Interviewer: The target is a Ca2+-binding EF-hand superfamily protein from Crossiella.

Target sequence: MTMLSALQRENIGALFDVFDHSGLGRIEWADMERIALTVIARLGMTVDDPKCVLYLQAYRRWWAQLQHDAGHGDIGLVDRPSFISAFEKGMMAEPGYLDRVLSVGLTAFDAADTDGDEVLDEEELVTLYVASGLPKEGATALFQQIDTDGDGKISRQEWLAASRETYVGDDPEGVGASTLAQNWLAQT

Starting minibinder sequence: SKYAFLLITLFKQFDTALRSKGIDDPEKRKELMKKMKEYYEKVEKEDSEEALNELIDFIKSIQ

Backbone model:
């Protein structure tokens, strides 16, 4: 088992800050739901689309796990230290924890992938990142980092790898640091 | 946008209106969903009462 590094803890804290739109130092389901619904709205979809149902279910599963691991029970609030601690605890104690977290990104990818060909273009990816709170300039830069082939397309595998780096990357020049700590903070 | 949480409330109202009115025609649903996206994005971009009122009026036209 591996404890989170200082960089990883900073990135997870930055992720909390994305959900904590009001800056209250605590989040509830409504904060995660806001991000999810913003993505659905930006995709021009509705909540009853089967791909959006899966996406919302992935968020609800993550929220339930987060509340359990944060030790708050059914209070419905998670503060920043508890969010980081719950993420670290899940990573240490439970095989498949990261897969459940990553399923949120994968289901968002699948919702944006209208052709079902498991590839997104820059416009689609920038839409997902901007809807998740990343400024457009940062989203464009991130797309270029992920699109290492320079073909203007991101595969589902590339998306998964980038999403993993967002949560557990430990390279200060990597996608995780560019997504959360550097790009998000610079734009707020 | 200063309207971030209000936009979510309005999106939920739009989504509910589609279901409650029984709008099942795929072409009509697609048209309305495209308009909702456009109005939603306009509010985010302009951050103005005028854009917000246009979105509200659109949703009312469905209800």
């Amino acid at each position: 088992m591996t404890m989170l590094s200082a960089l990883q803890r900073e990135n997870i804290g930055a992720l909390f800050d994305v959900f904590d739109h009001s800056g209250l130092g605590r989040i509830e389901w409504a904060d995660m739901e806001r991000i999810a619904l913003t993505v659905i709205a930006r995709l021009g979809m509705t909540v009853d689309d089967p791909k959006c149902v899966l996406y919302l279910q992935a968020y609800r599963r993550w929220w339930a796990q987060l509340q359990h691991d944060a030790g708050h029970g059914d209070i419905g609030l998670v503060d920043r230290p508890s969010f980081i601690s719950a993420f670290e605890k899940g990573m240490m104690a439970e095989p498949g924890y990261l897969d459940r977290v990553l399923s949120v990104g994968l289901t968002a990818f699948d919702a944006a992938d209208t052709d079902g060909d498991e590839v997104l273009d820059e416009e689609e990816l920038v839409t997902l990142y901007v809807a998740s709170g990343l400024p457009k300039e940062g989203a464009t830069a991130l797309f270029q980092q992920i699109d290492t082939d320079g073909d203007g397309k991101i595969s589902r595998q590339e998306w998964l790898a980038a999403s993993r780096e967002t949560y557990v990357g430990d390279d200060p020049e990597g996608v995780g640091a560019s997504t959360l700590a550097q790009n998000w903070l610079a734009q707020t | 946008s200063k309207y971030a949480f209000l936009l979510i409330t309005l999106f939920k109202q739009f989504d509910t209106a589609l279901r409650s009115k029984g709008i099942d025609d795929p072409e009509k649903r697609k048209e309305l969903m495209k308009k909702m996206k456009e109005y939603y994005e306009k509010v985010e971009k302009e951050d103005s009462e005028e854009a917000l009122n246009e979105l509200i009026d659109f949703i009312k036209s469905i209800q």

Designer: Every structure here, and every gain, loss or lack of change in binding, is a computational estimate rather than a measurement.

Interviewer: The first round swaps Ile8 to Thr and Phe11 to Leu, both in the binder's first helix. What happens?

Designer: The variant is predicted to bind much worse. Ile8 rests against the target's Arg34 and Leu37, and Phe11 covers its Leu37, Ile40 and Ala41. With the smaller side chains, no reliable binding arrangement emerges. Lost hydrophobic contact is a likely cause, though this round cannot separate the swaps.

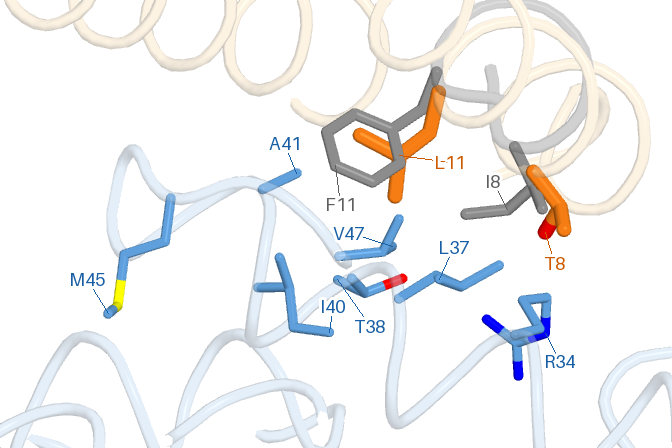
Ile8 to Thr and Phe11 to Leu near target Arg34, Leu37, Ile40 and Ala41, with old side chains gray, new ones orange and target residues blue. Throughout, dashed lines are the polar contacts of just the one model drawn; a bond that most other predictions lack is treated as absent in the text.

Interviewer: What about Glu44 to Gln, in the second helix?

Designer: That is predicted to bind far worse. Glu44 forms a salt bridge with target Arg42, and with Gln the binder's placement becomes uncertain. Gln is similar in size but neutral, which suggests that the charge matters.

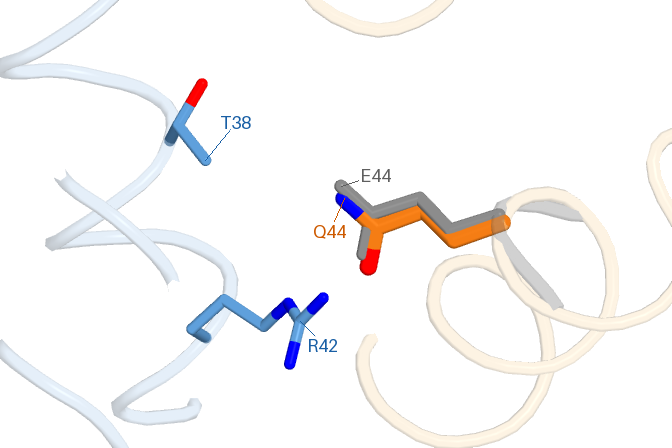
Glu44 to Gln, overlaid on the earlier design's pose, with target Thr38 and Arg42.

Interviewer: And Phe5 to Lys, early in the first helix?

Designer: Predicted binding is about the same, so the starting sequence remains the working design. Phe5 lies against target His21 and Arg34, whereas Lys only grazes Ser22 and Arg34. Elsewhere, binder Lys37 gains a hydrogen bond to the backbone of target Arg42, while binder Ala4 and Glu41 lose touch with target His21 and Arg42, respectively. The aromatic ring appears dispensable.

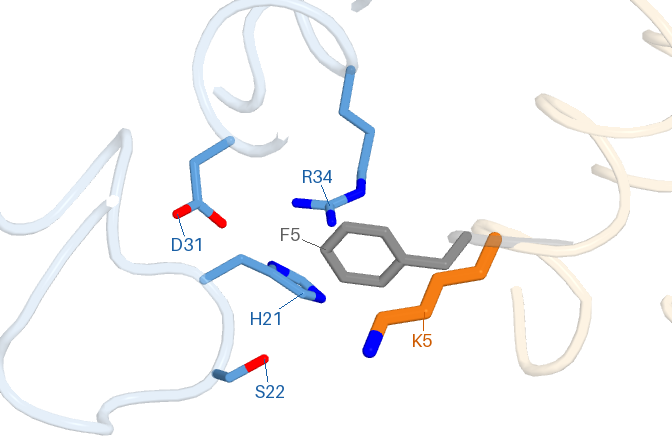
Phe5 to Lys beside target His21, Ser22, Asp31 and Arg34.

Interviewer: How does Glu41 to Leu, in the second helix, fare?

Designer: It is predicted to bind better, and Leu41 joins the working design. Both side chains lean on target Arg42, and binder Met33 loses its contact with target Gly44, so the contacts do not readily explain the gain. Leu may better suit the hydrocarbon stretch of the arginine side chain.

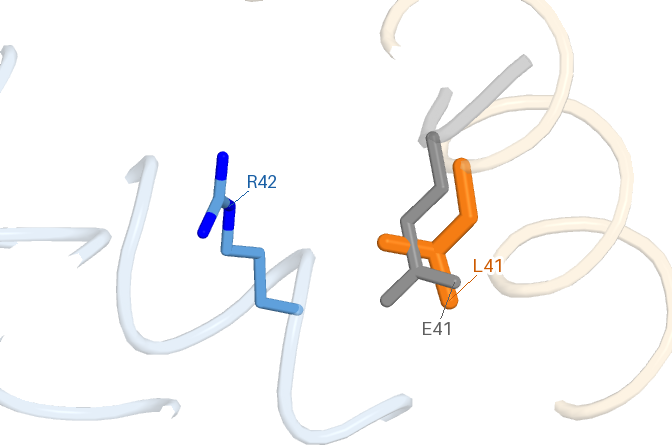
Glu41 to Leu beside target Arg42.

Interviewer: Staying at that position, what does Leu41 to Tyr do?

Designer: With Tyr, the design is predicted to bind much worse. Leu's contact with target Arg42 gives way to a complex that cannot be modelled with confidence. The bulky, rigid ring may not fit there.

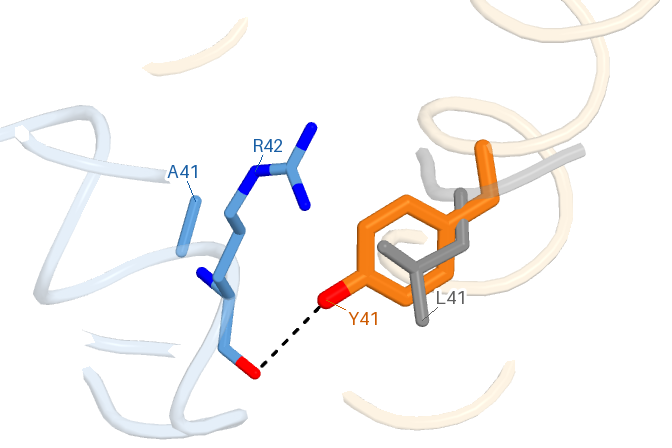
Leu41 to Tyr with target Ala41 and Arg42.

Interviewer: Back in the first helix, what comes of Ile8 to Gln?

Designer: This variant is predicted to bind far worse. In the working design, Ile8 nestles against target Arg34, Leu37 and Thr38. Gln keeps Arg34 and Leu37 but loses Thr38, and its polar amide is probably a poor substitute for a branched hydrocarbon on this patch.

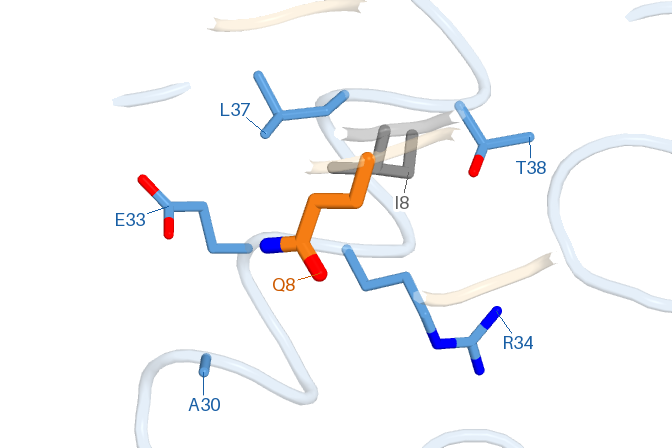
Ile8 to Gln among target Glu33, Arg34, Leu37 and Thr38.

Interviewer: Suppose Arg19 to Tyr comes together with Leu41 to Thr?

Designer: The pair is predicted to bind much worse. Arg19, in the first helix, only brushes target Val47 and Asp48, while Leu41 meets target Arg42. The variant has no dependable docking position. Losing a positive charge near Asp48 or shortening the side chain beside Arg42 could each contribute.

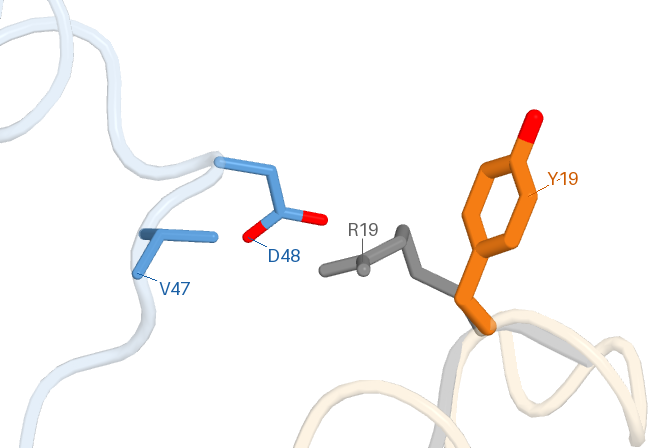
Arg19 to Tyr, superimposed on the earlier design's pose, near target Val47 and Asp48.

Interviewer: What is the result of Lys12 to Gln, in the first helix?

Designer: A large loss in predicted binding. Lys12 makes a salt bridge with target Glu33 and lies along target Leu37, and without it the binding arrangement is unclear. Lysine offers a charged tip on a hydrocarbon stem, a combination that the shorter, neutral Gln presumably cannot replace.

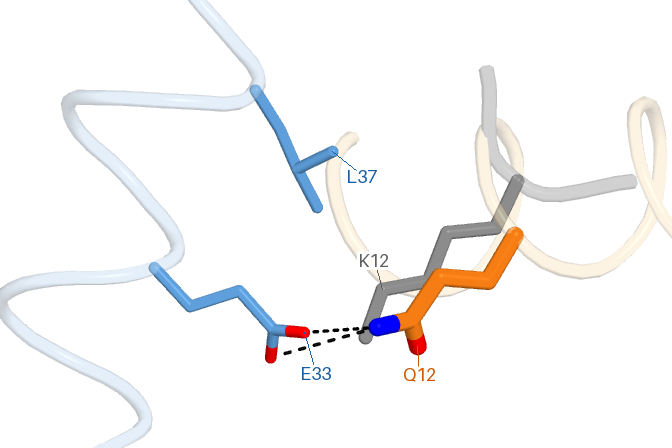
Lys12 to Gln with target Glu33 and Leu37.

Interviewer: How about Met33 to Glu with Glu44 to Lys, both in the second helix?

Designer: Together they give a design that is predicted to bind far worse. Met33 normally sits against target Met45 and Thr46, and Glu44 pairs with target Arg42, but this variant cannot be placed reliably. Lys would be expected to repel Arg42, and Glu puts a charge where a nonpolar side chain was. Their separate shares are unknown.

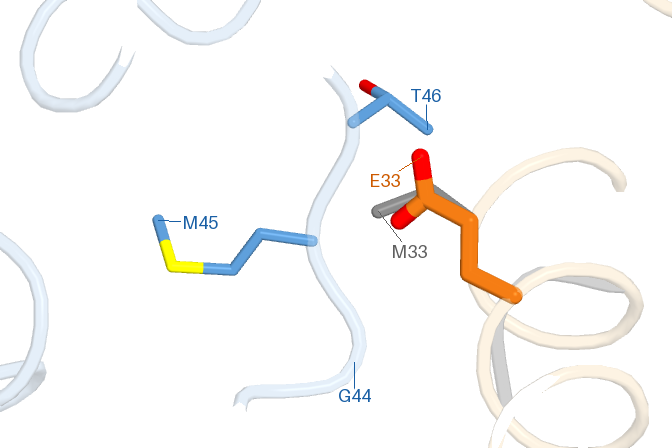
Met33 to Glu, laid over the earlier design's pose, by target Gly44, Met45 and Thr46.

Interviewer: And Arg29 to His, earlier in that helix?

Designer: It is predicted to bind much worse. Arg29 reaches Asp48 in a target loop to form a salt bridge, while His makes no lasting contact. Histidine is shorter and mostly uncharged, so it probably lacks both the reach and the attraction.

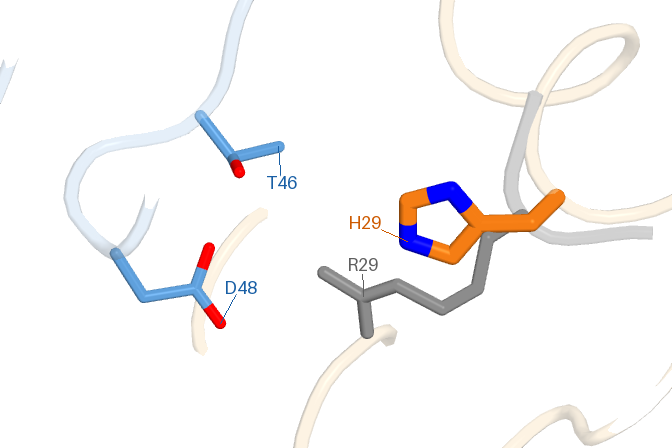
Arg29 to His near target Thr46 and Asp48.

Interviewer: What does Phe11 to Met do?

Designer: The Met version is predicted to bind far worse. Phe11 spans target Leu37, Ile40 and Ala41, whereas Met leaves the complex poorly defined. Since Met is also hydrophobic, the patch seems to need the broad, rigid shape of the ring.

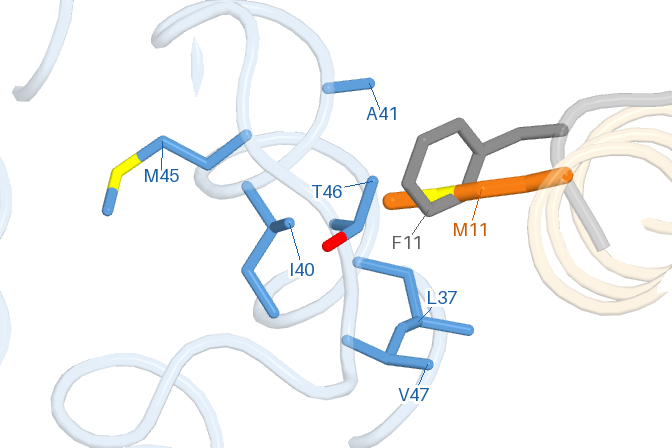
Phe11 to Met facing target Leu37, Ile40 and Ala41.

Interviewer: A turn further along the first helix, what about Asp15 to Ser?

Designer: Predicted binding is much worse. Asp15 touches target Val47 and hydrogen bonds to its backbone, while Ser hardly reaches that residue. Serine can form hydrogen bonds too, but it is probably too short to make this one.

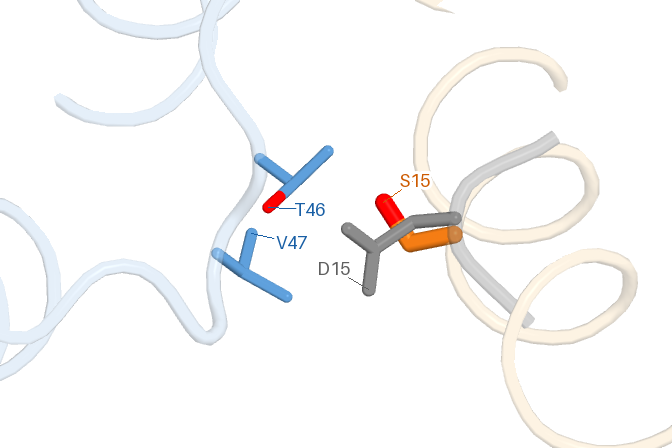
Asp15 to Ser beside target Thr46 and Val47.

Interviewer: What happens with Phe11 to Leu on its own?

Designer: Alone, it is predicted to bind far worse. The ring's fit against target Leu37, Ile40 and Ala41 is gone, and no trustworthy arrangement replaces it. In the working design, then, this swap does harm even with Ile8 intact, supporting the idea that hydrophobicity is not enough here.

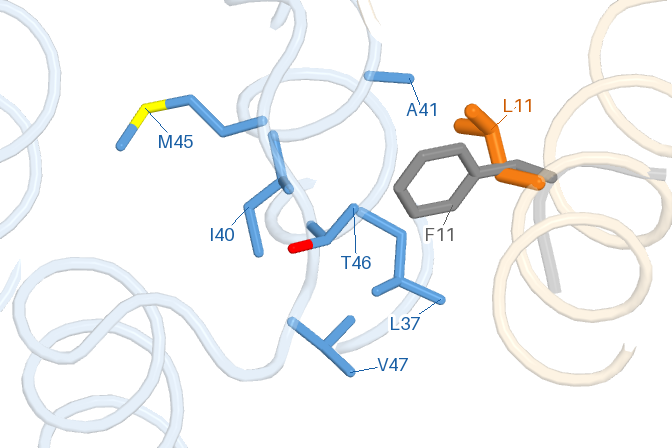
Phe11 to Leu, overlaid on the earlier design's pose, with target Leu37, Ile40 and Ala41.

Interviewer: This round combines Phe5 to Thr and Arg29 to Gln. How does it compare?

Designer: It is predicted to bind worse. Neither new side chain keeps a consistent hold on the target, so Phe5's contacts with target His21 and Arg34 disappear, as does the salt bridge to target Asp48. Binder Met33 also parts from target Met45. The earlier rounds make the lost salt bridge a plausible cause, but neither swap is isolated.

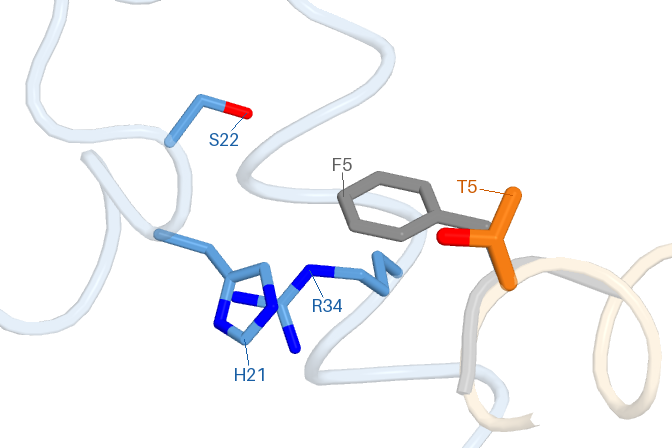
Phe5 to Thr near target His21, Ser22 and Arg34.

Interviewer: And Glu44 to Gln, now that Leu41 is present?

Designer: Once again the variant is predicted to bind much worse. The salt bridge to target Arg42 cannot form, and the binder's position is uncertain. Leu41 apparently cannot make up for the missing charge.

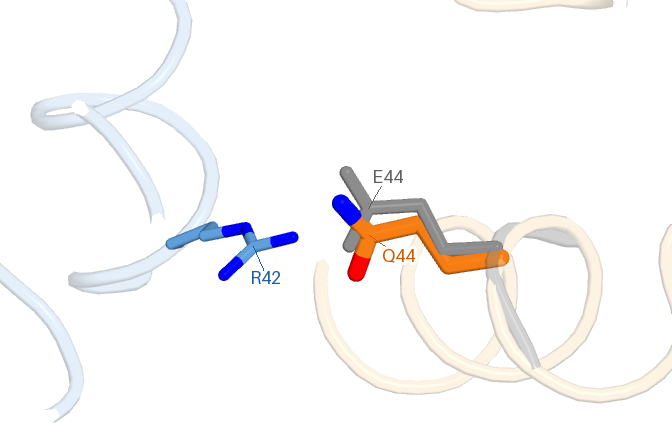
Glu44 to Gln, superimposed on the earlier design's pose, beside target Arg42.

Interviewer: What comes of Phe5 to Asp?

Designer: This one is predicted to bind better, and Asp5 enters the working design. It gives up the ring's contacts with target His21 and Arg34 and only skims Arg34, so direct contact does not explain the gain. A negative charge near that arginine may help, although Lys carried no clear penalty here, so charge is unlikely to be the whole explanation.

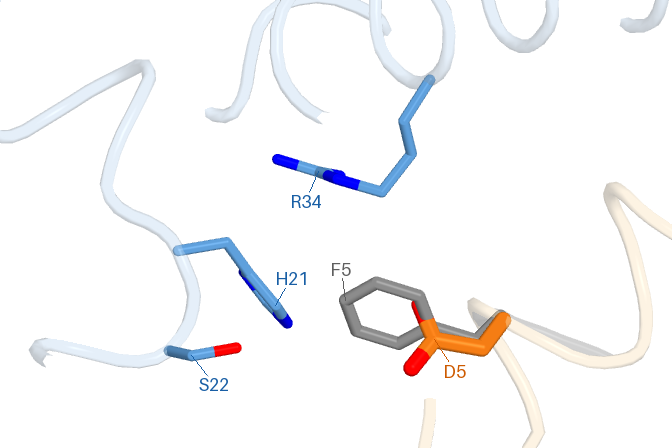
Phe5 to Asp with target His21, Ser22 and Arg34.

Interviewer: How about Asp15 to Asn together with Glu44 to Asp?

Designer: The combination is predicted to bind better, and both swaps are kept. Asn15 preserves the contact and backbone hydrogen bond with target Val47 and also meets target Thr46. Asp44, though shorter than Glu, retains the salt bridge to target Arg42. The added contact may help, as may removing a negative charge near target Asp48, but neither swap can be credited alone.

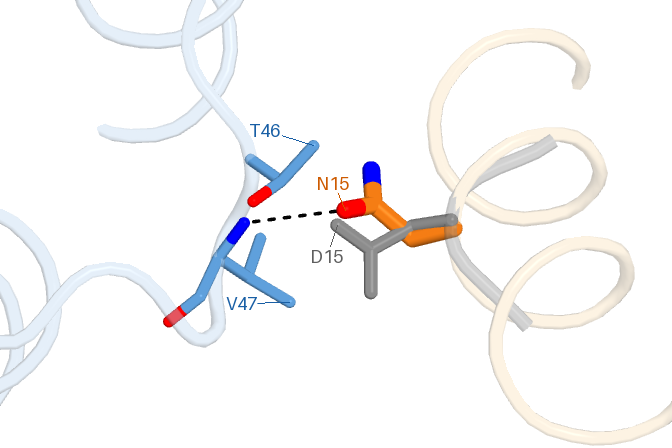
Asp15 to Asn beside target Thr46 and Val47.

Interviewer: Which design ranks best overall?

Designer: The one carrying Phe5 to Asp, Asp15 to Asn, Glu41 to Leu and Glu44 to Asp. It is predicted to bind far better than the start, and its interface is modelled with confidence.

Its sequence is: SKYADLLITLFKQFNTALRSKGIDDPEKRKELMKKMKEYYLKVDKEDSEEALNELIDFIKSIQ

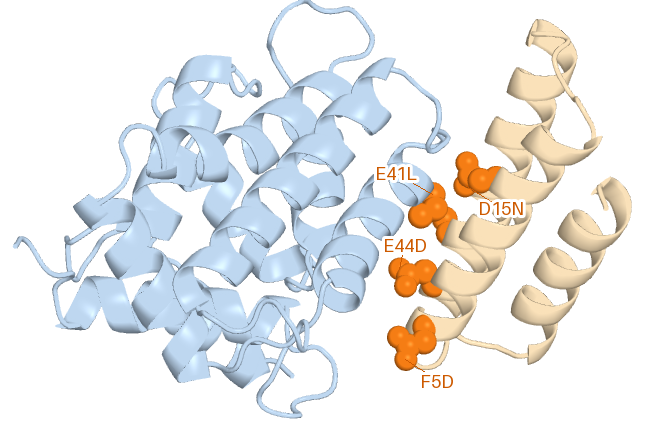
The whole final complex, with the target pale blue, the binder pale orange and the side chains that differ from the start as orange spheres.

Interviewer: So what does this target want from a binder?

Designer: The predictions favor a hydrophobic center, with binder Ile8 against target Leu37 and Thr38, and the ring of binder Phe11 over target Leu37, Ile40 and Ala41. Around it they favor salt bridges from binder Lys12 to target Glu33, from binder Arg29 to target Asp48, and from an acid at binder position 44 to target Arg42.

Binder position 15 does best with a side chain that can hydrogen bond to the backbone of target Val47, as Asp and Asn do. Leu is preferred at binder position 41 and Asp at position 5. The binder's Met33, Lys37 and Tyr40 complete the modelled interface, though none is varied alone.

The predictions argue against neutralizing the salt bridges, making position 8 polar, replacing the ring at 11 with Leu or Met, shortening 15 to Ser, or placing Tyr at 41.